Biochemist: The target is holo-[acyl-carrier-protein] synthase from Rhizobiaceae: MIVGIGADLIEVERIADALAHRGDRFVARFCTDAEQLATPALAPASYYATVFAVKEAVLKALGTGISRWVSWHDINISVGPIKICIELEGGAKRRLSKLGGGEIHCCIGGSKAYVQAFVLIEQAPFSRIVQAR

The starting nanobody, numbered sequentially like the target, is: QVQLQESGGGLVQAGGSLRLSCAASGSILSINVMGWYRQAPGKQRELVAAIATGGMAIYANSVKGRFTISRDNAANTVYLQMNSLKPEDTAVYYCNVVNILSPSKLIQYWGQGTQVTVSS

The predicted pose of the binder on its target:
Amino acid sequence: MIVGIGADLIEVERIADALAHRGDRFVARFCTDAEQLATPALAPASYYATVFAVKEAVLKALGTGISRWVSWHDINISVGPIKICIELEGGAKRRLSKLGGGEIHCCIGGSKAYVQAFVLIEQAPFSRIVQAR
Amino acid sequence: QVQLQESGGGLVQAGGSLRLSCAASGSILSINVMGWYRQAPGKQRELVAAIATGGMAIYANSVKGRFTISRDNAANTVYLQMNSLKPEDTAVYYCNVVNILSPSKLIQYWGQGTQVTVSS
């Protein structure tokens, strides 16, 4: 069963403009320290667009937005060569548990100009494991 | 409100291919997710693949690279191309549609399932 769905689309130029104007202050608003340390030497705007889009899609899938007990920094994104890893902590993790959520699935799409993120939260299988016994 | 009809299941030898189809009818919202789940005997139902209206797709790790999900929005039909089939892919495959009414309101519909059996 699906307990959460979220999607986001971000223009890379919008991120590039924010980086040019505001620099590290812009990034610190939505990135963890680990995400900032992982910034690639080439195409940093595309990397930050990916982090932004995935976090927005996760927040939508959790159904709460940013303003309550869930912040950008509760979500940790690792961008690998073939896989996006999502780890939740704090308020985001508590919200995932409240939804009965288990695995968080993610995919990324787009072009040179934009990044799309699609997130799906699958229900944890706890009750069915108990019944099978 | 939404009715789902799966087809394309059957018996196939390991290494073979099958293509599943699911036609959806009724009140399908413009923002939706179509997908496939499977359930093997004595196991929990698990996600196989899902695809959004815009064409973005998610796959379970166990099927990535072997299975391809696609959709025809005009026909409200979702497909699962299954290549390089293994005995562990043996299961009942269920079609799923999720209508997204709001960020906090998802309505899910399930098909009756189609059997896929992969022999050694």

Structural biologist: All structures here are computed models, and all binding outcomes are predictions rather than measurements.

Biochemist: The first round makes I58→P, V98→I and L106→V in the nanobody. What do the original residues touch?

Structural biologist: I58 in CDR2 lies against target H105, C106, C107 and F118. In CDR3, V98 meets target I5, and L106 meets G4 and I5. The combination is predicted to destabilize the complex greatly, leaving no reliable binding arrangement. Proline could distort the backbone, but no substitution can be singled out.

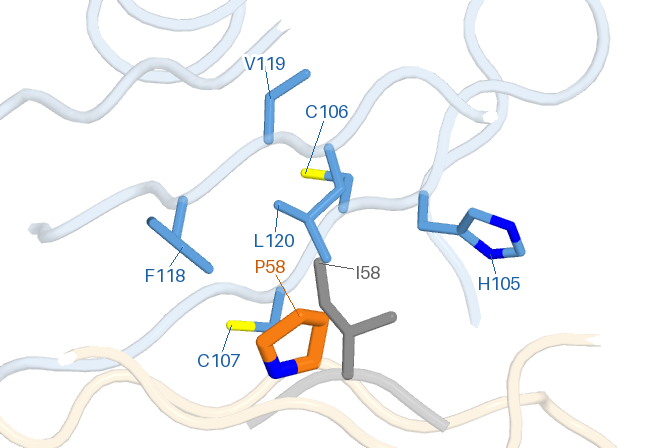
I58→P near target H105, C107 and F118, with the old side chain gray, the new one orange and target residues blue. Throughout, dashed lines are the polar contacts of just the one model drawn; the text goes by what most predictions agree on, which may be fewer bonds.

Biochemist: Next come A52→N and S104→Q. A52 touches target F118, while S104 has no steady partner.

Structural biologist: The pair is computed to be favorable and becomes the reference. N52 stays against F118, and Q104 reaches target G63, hydrogen-bonding to its backbone. Glutamine's greater reach may help, though either change could be responsible.

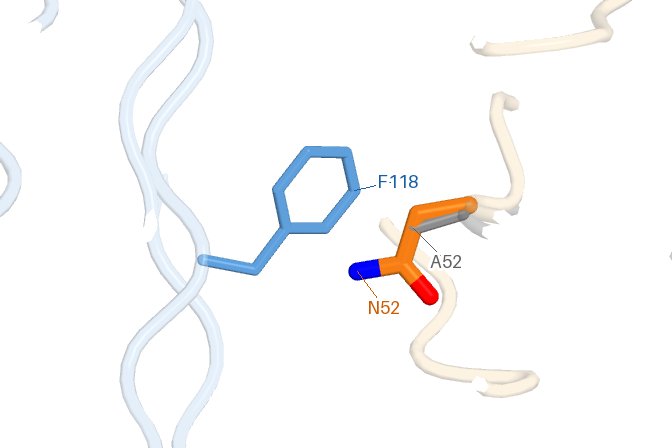
A52→N beside target F118.

Biochemist: What about I58→S with Q108→Y?

Structural biologist: I58 covers the target strands around C107 and F118, while Q108 rests on target I2 and hydrogen-bonds to its backbone. The result is computed to be highly unfavorable, with no dependable pose. Serine probably buries too little surface, although tyrosine may contribute.

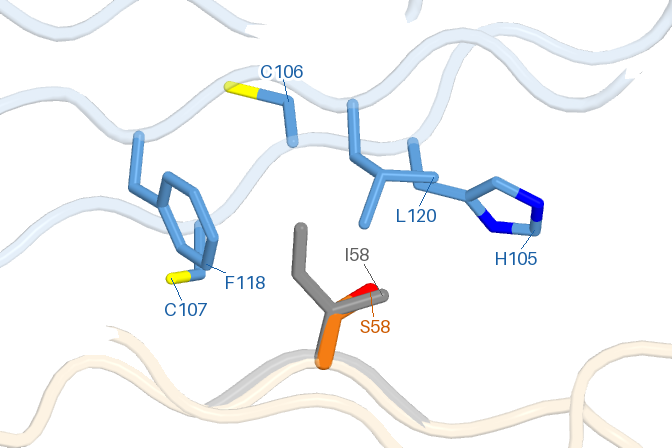
I58→S, overlaid on the earlier design's pose, near target H105, C107 and F118.

Biochemist: And V33→L with Q108→D? V33 in CDR1 touches target I5 and F118, and Q108 holds I2.

Structural biologist: Predicted stability is essentially unchanged, so the reference stays. L33 trades I5 for target L120, and D108 only grazes target M1. Nanobody P103 and Q104 find new backbone hydrogen bonds, to target I5 and to K60 and A61 respectively, perhaps offsetting losses at I2 and G63.

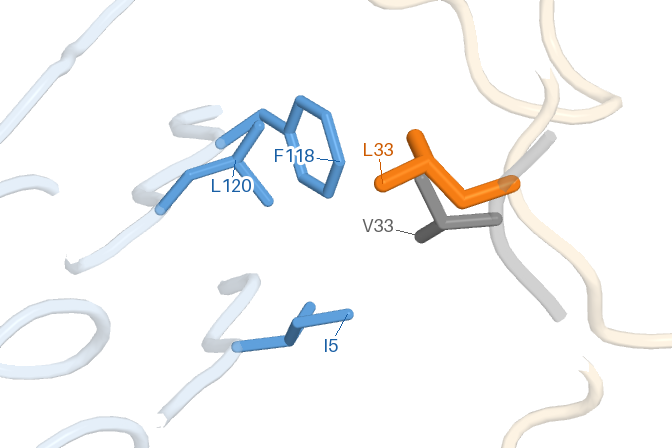
V33→L among target I5, F118 and L120.

Biochemist: How does M56→Y fare alone?

Structural biologist: M56 in CDR2 spreads across target C107, I108, Q116, A117 and F118. Tyrosine is predicted to destabilize the complex severely, and no convincing pose emerges. A rigid ring presumably cannot follow the surface as flexible methionine does.

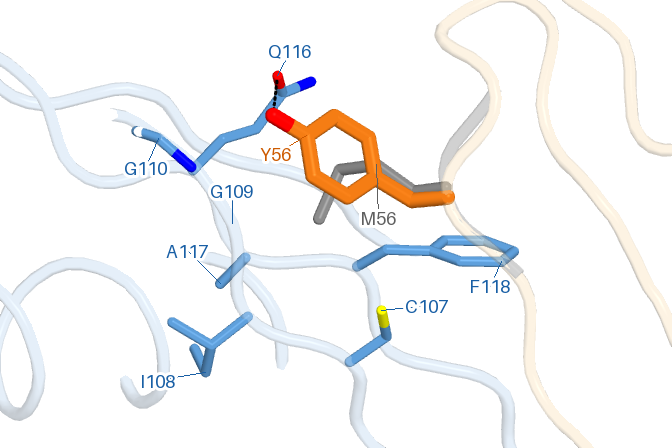
M56→Y near target C107, I108, Q116 and F118.

Biochemist: Now I58→K and Q108→R, replacing the side chains on the target's C107 patch and I2.

Structural biologist: Together they are computed to be very unfavorable, without a trustworthy pose. Burying lysine's charge against a largely nonpolar patch could be costly, but arginine's share is unknown.

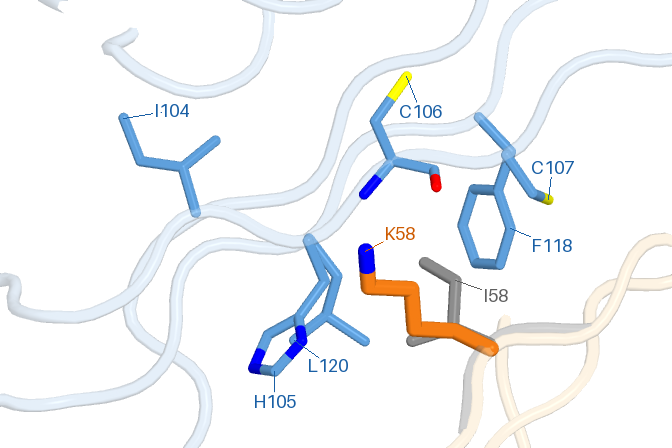
I58→K, overlaid on the earlier design's pose, near target H105, C107 and F118.

Biochemist: M56→I and I58→A change two residues that both touch target C107 and F118. What happens?

Structural biologist: The pair is predicted to destabilize the complex sharply, and the nanobody's placement becomes uncertain. Both replacements are hydrophobic but shorter, suggesting that reach and shape matter as well.

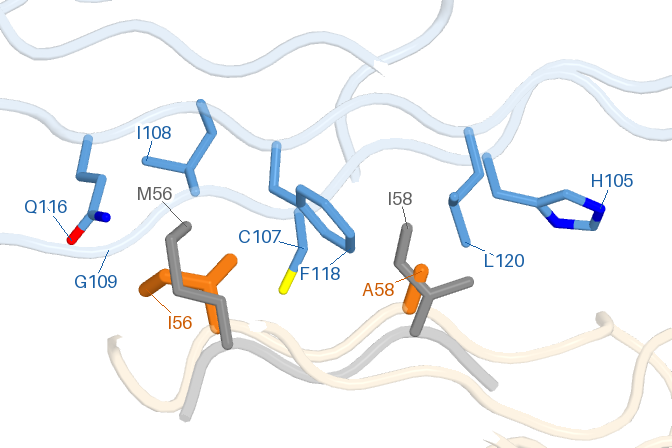
M56→I and I58→A near target H105, C107, I108 and F118.

Biochemist: Then N52→G with Q108→Y, where N52 meets target F118 and Q108 meets I2?

Structural biologist: That is computed to be strongly unfavorable. G52 scarcely reaches F118, while Y108 keeps both the contact and the hydrogen bond with I2 and adds target M1. This points toward the missing side chain at 52, without clearing tyrosine.

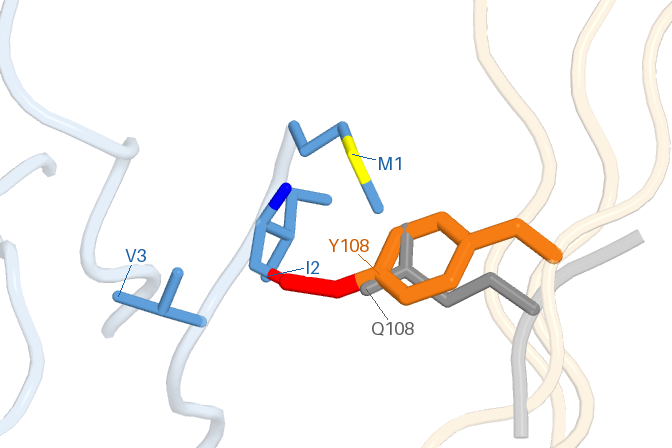
Q108→Y beside target M1, I2 and V3.

Biochemist: I100→L swaps one isomer for another in CDR3, against target I5.

Structural biologist: It is predicted to stabilize the complex and is carried forward. L100 still touches I5, and nanobody N32, P103 and L106 gain contacts with target I5, G63 and I2 respectively. V98 leaves I5, and framework hydrogen bonds to target E122 and F126 disappear. Leucine's different branching may let the loops settle more snugly.

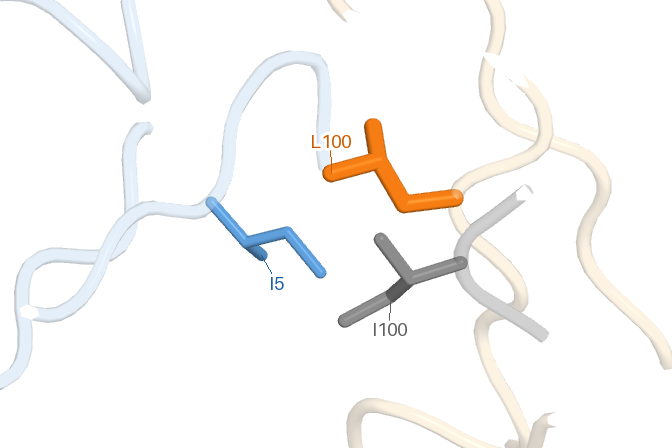
I100→L beside target I5.

Biochemist: What does N52→I do to the position facing target F118?

Structural biologist: Isoleucine is computed to be markedly unfavorable. It still touches F118, and nanobody V98 regains target I5, but N32 loses I5 and P103 loses G63. Branching close to the backbone may shift the nanobody, so a greasier residue need not suit an aromatic neighbor.

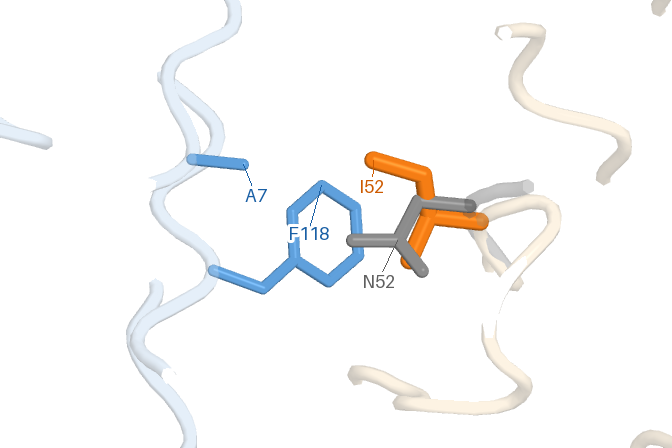
N52→I near target A7 and F118.

Biochemist: Consider A57→V, P103→L and L106→I together.

Structural biologist: A57 only brushes target C107, P103 touches G63, and L106 lies along I2 through I5. These substitutions are predicted to destabilize the complex substantially. V57 remains peripheral, L103 moves to target K60, and I106 just skims V3 and G4. Losing leucine's coverage is a plausible cause, though nanobody I58 also slips off C107.

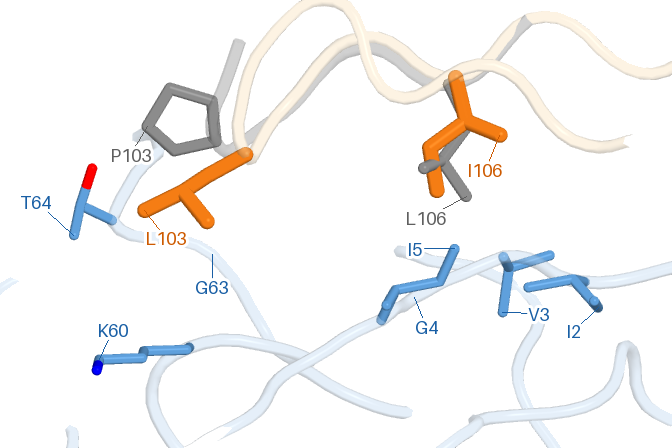
L106→I and P103→L near target I2 through I5, K60 and G63.

Biochemist: And L100→N, at the contact with target I5?

Structural biologist: The change is computed to be very unfavorable. N100 still meets I5, while nanobody Q104 no longer nestles against target G63. A polar amide probably makes a poor partner for I5's hydrocarbon side chain, even though the size is similar.

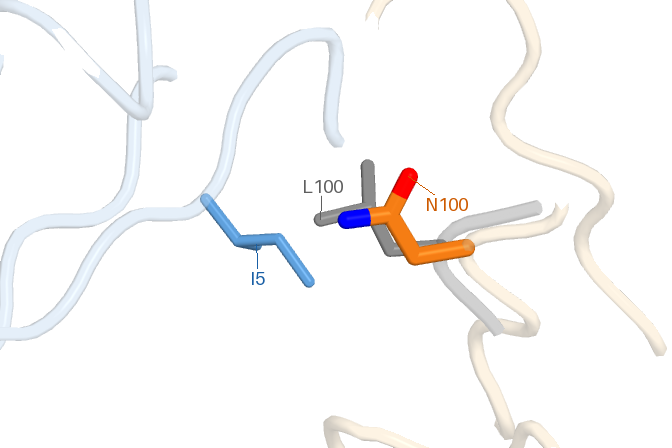
L100→N beside target I5.

Biochemist: Take N52→Q, Q104→Y and L106→F. The present residues meet target F118, G63 and the I2 through I5 stretch, respectively.

Structural biologist: The set is predicted to destabilize the complex considerably. Q52 and F106 keep those partners. Y104 touches target K60 and G63 but lacks the hydrogen bond, and nanobody N32 and P103 lose their contacts. Extra bulk may disturb the fit, though the cause cannot be isolated.

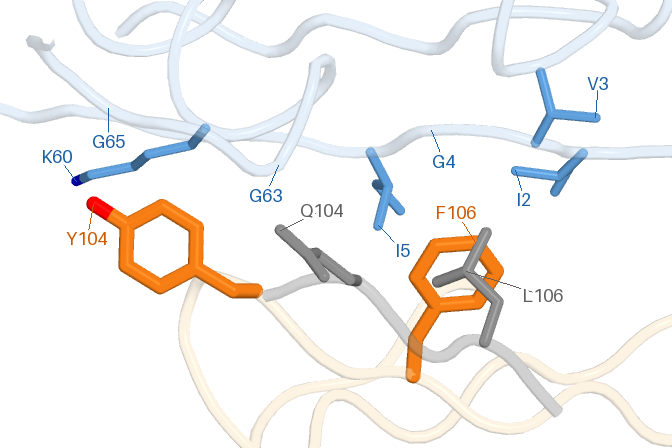
L106→F and Q104→Y near target I2 through I5, K60 and G63.

Biochemist: What about N96→V, P103→H and K105→R?

Structural biologist: N96 grazes target I2, P103 touches G63, and K105 has no consistent contact. The trio is computed to be favorable and becomes the reference. V96 still only grazes I2, and neither H103 nor R105 steadily touches the target. Framework Y37 gains a hydrogen bond to target E122, but Q104 loses its bond to G63 and L100 eases away from I5. These contacts do not readily explain the gain.

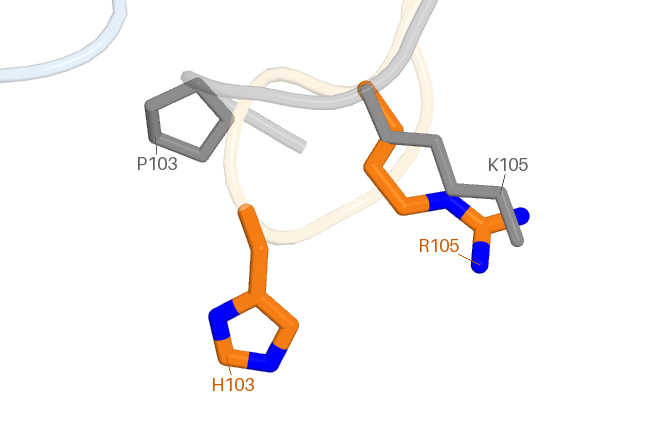
P103→H and K105→R, with the old binder overlaid on the new pose and no target residue close enough to draw.

Biochemist: Next are M56→N, L100→I and L106→T.

Structural biologist: M56 spans the target patch from C107 to F118, L100 now brushes I5, and L106 covers I2 through I5. The combination is predicted to destabilize the complex greatly. I100 contacts I5, but N56 keeps only F118, and T106 hardly reaches I2 and V3. Shorter, polar residues probably give up too much nonpolar contact.

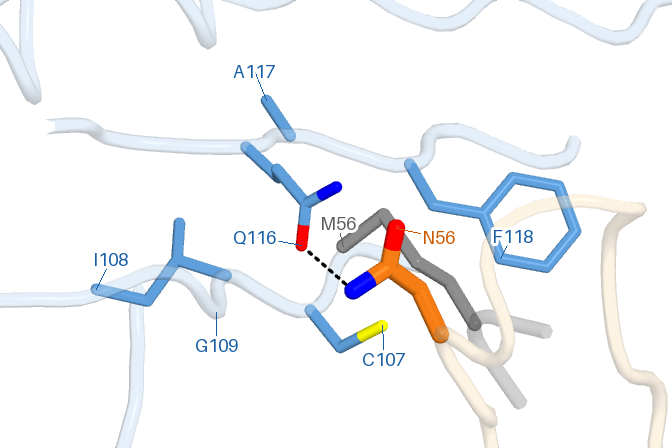
M56→N near target C107, I108, Q116 and F118.

Biochemist: Which design comes out best overall?

Structural biologist: The one carrying A52→N, N96→V, I100→L, P103→H, S104→Q and K105→R. It is computed to be far more favorable than the start, with a confidently modeled interface: QVQLQESGGGLVQAGGSLRLSCAASGSILSINVMGWYRQAPGKQRELVAAINTGGMAIYANSVKGRFTISRDNAANTVYLQMNSLKPEDTAVYYCVVVNLLSHQRLIQYWGQGTQVTVSS

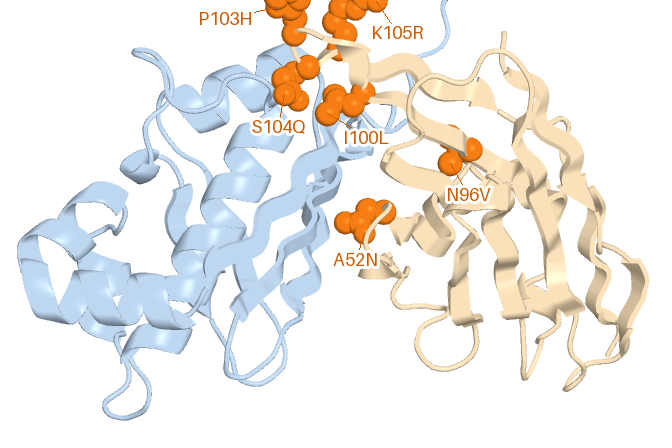
The whole final complex, with the target pale blue, the binder pale orange and side chains that differ from the start as orange spheres.

Biochemist: So what does this target want from a binder?

Structural biologist: The predictions favor closely fitted, mostly nonpolar coverage of its strands. Around target C107 and F118, that means flexible methionine at nanobody position 56 and isoleucine at 58, although 58 never changes alone. F118 also takes a modest side chain at 52, where asparagine does much better than isoleucine.

Along target I2 through I5, the models prefer leucine at nanobody 100 and, judging from combined substitutions, at 106, supported by N32, V33 and V98. Toward the edges, nanobody Q104 reaches target G63, Y37 hydrogen-bonds to E122, and L47 rests on H105 and E122. Q108 bonds to the I2 backbone, though one variant loses that bond without a predicted net cost.

The predictions argue against tyrosine at 56, isoleucine at 52 and asparagine at 100. Less directly, they discourage removing the side chain at 52, shortening or adding polarity at 56, 58 or 106, and enlarging 52, 104 and 106 together.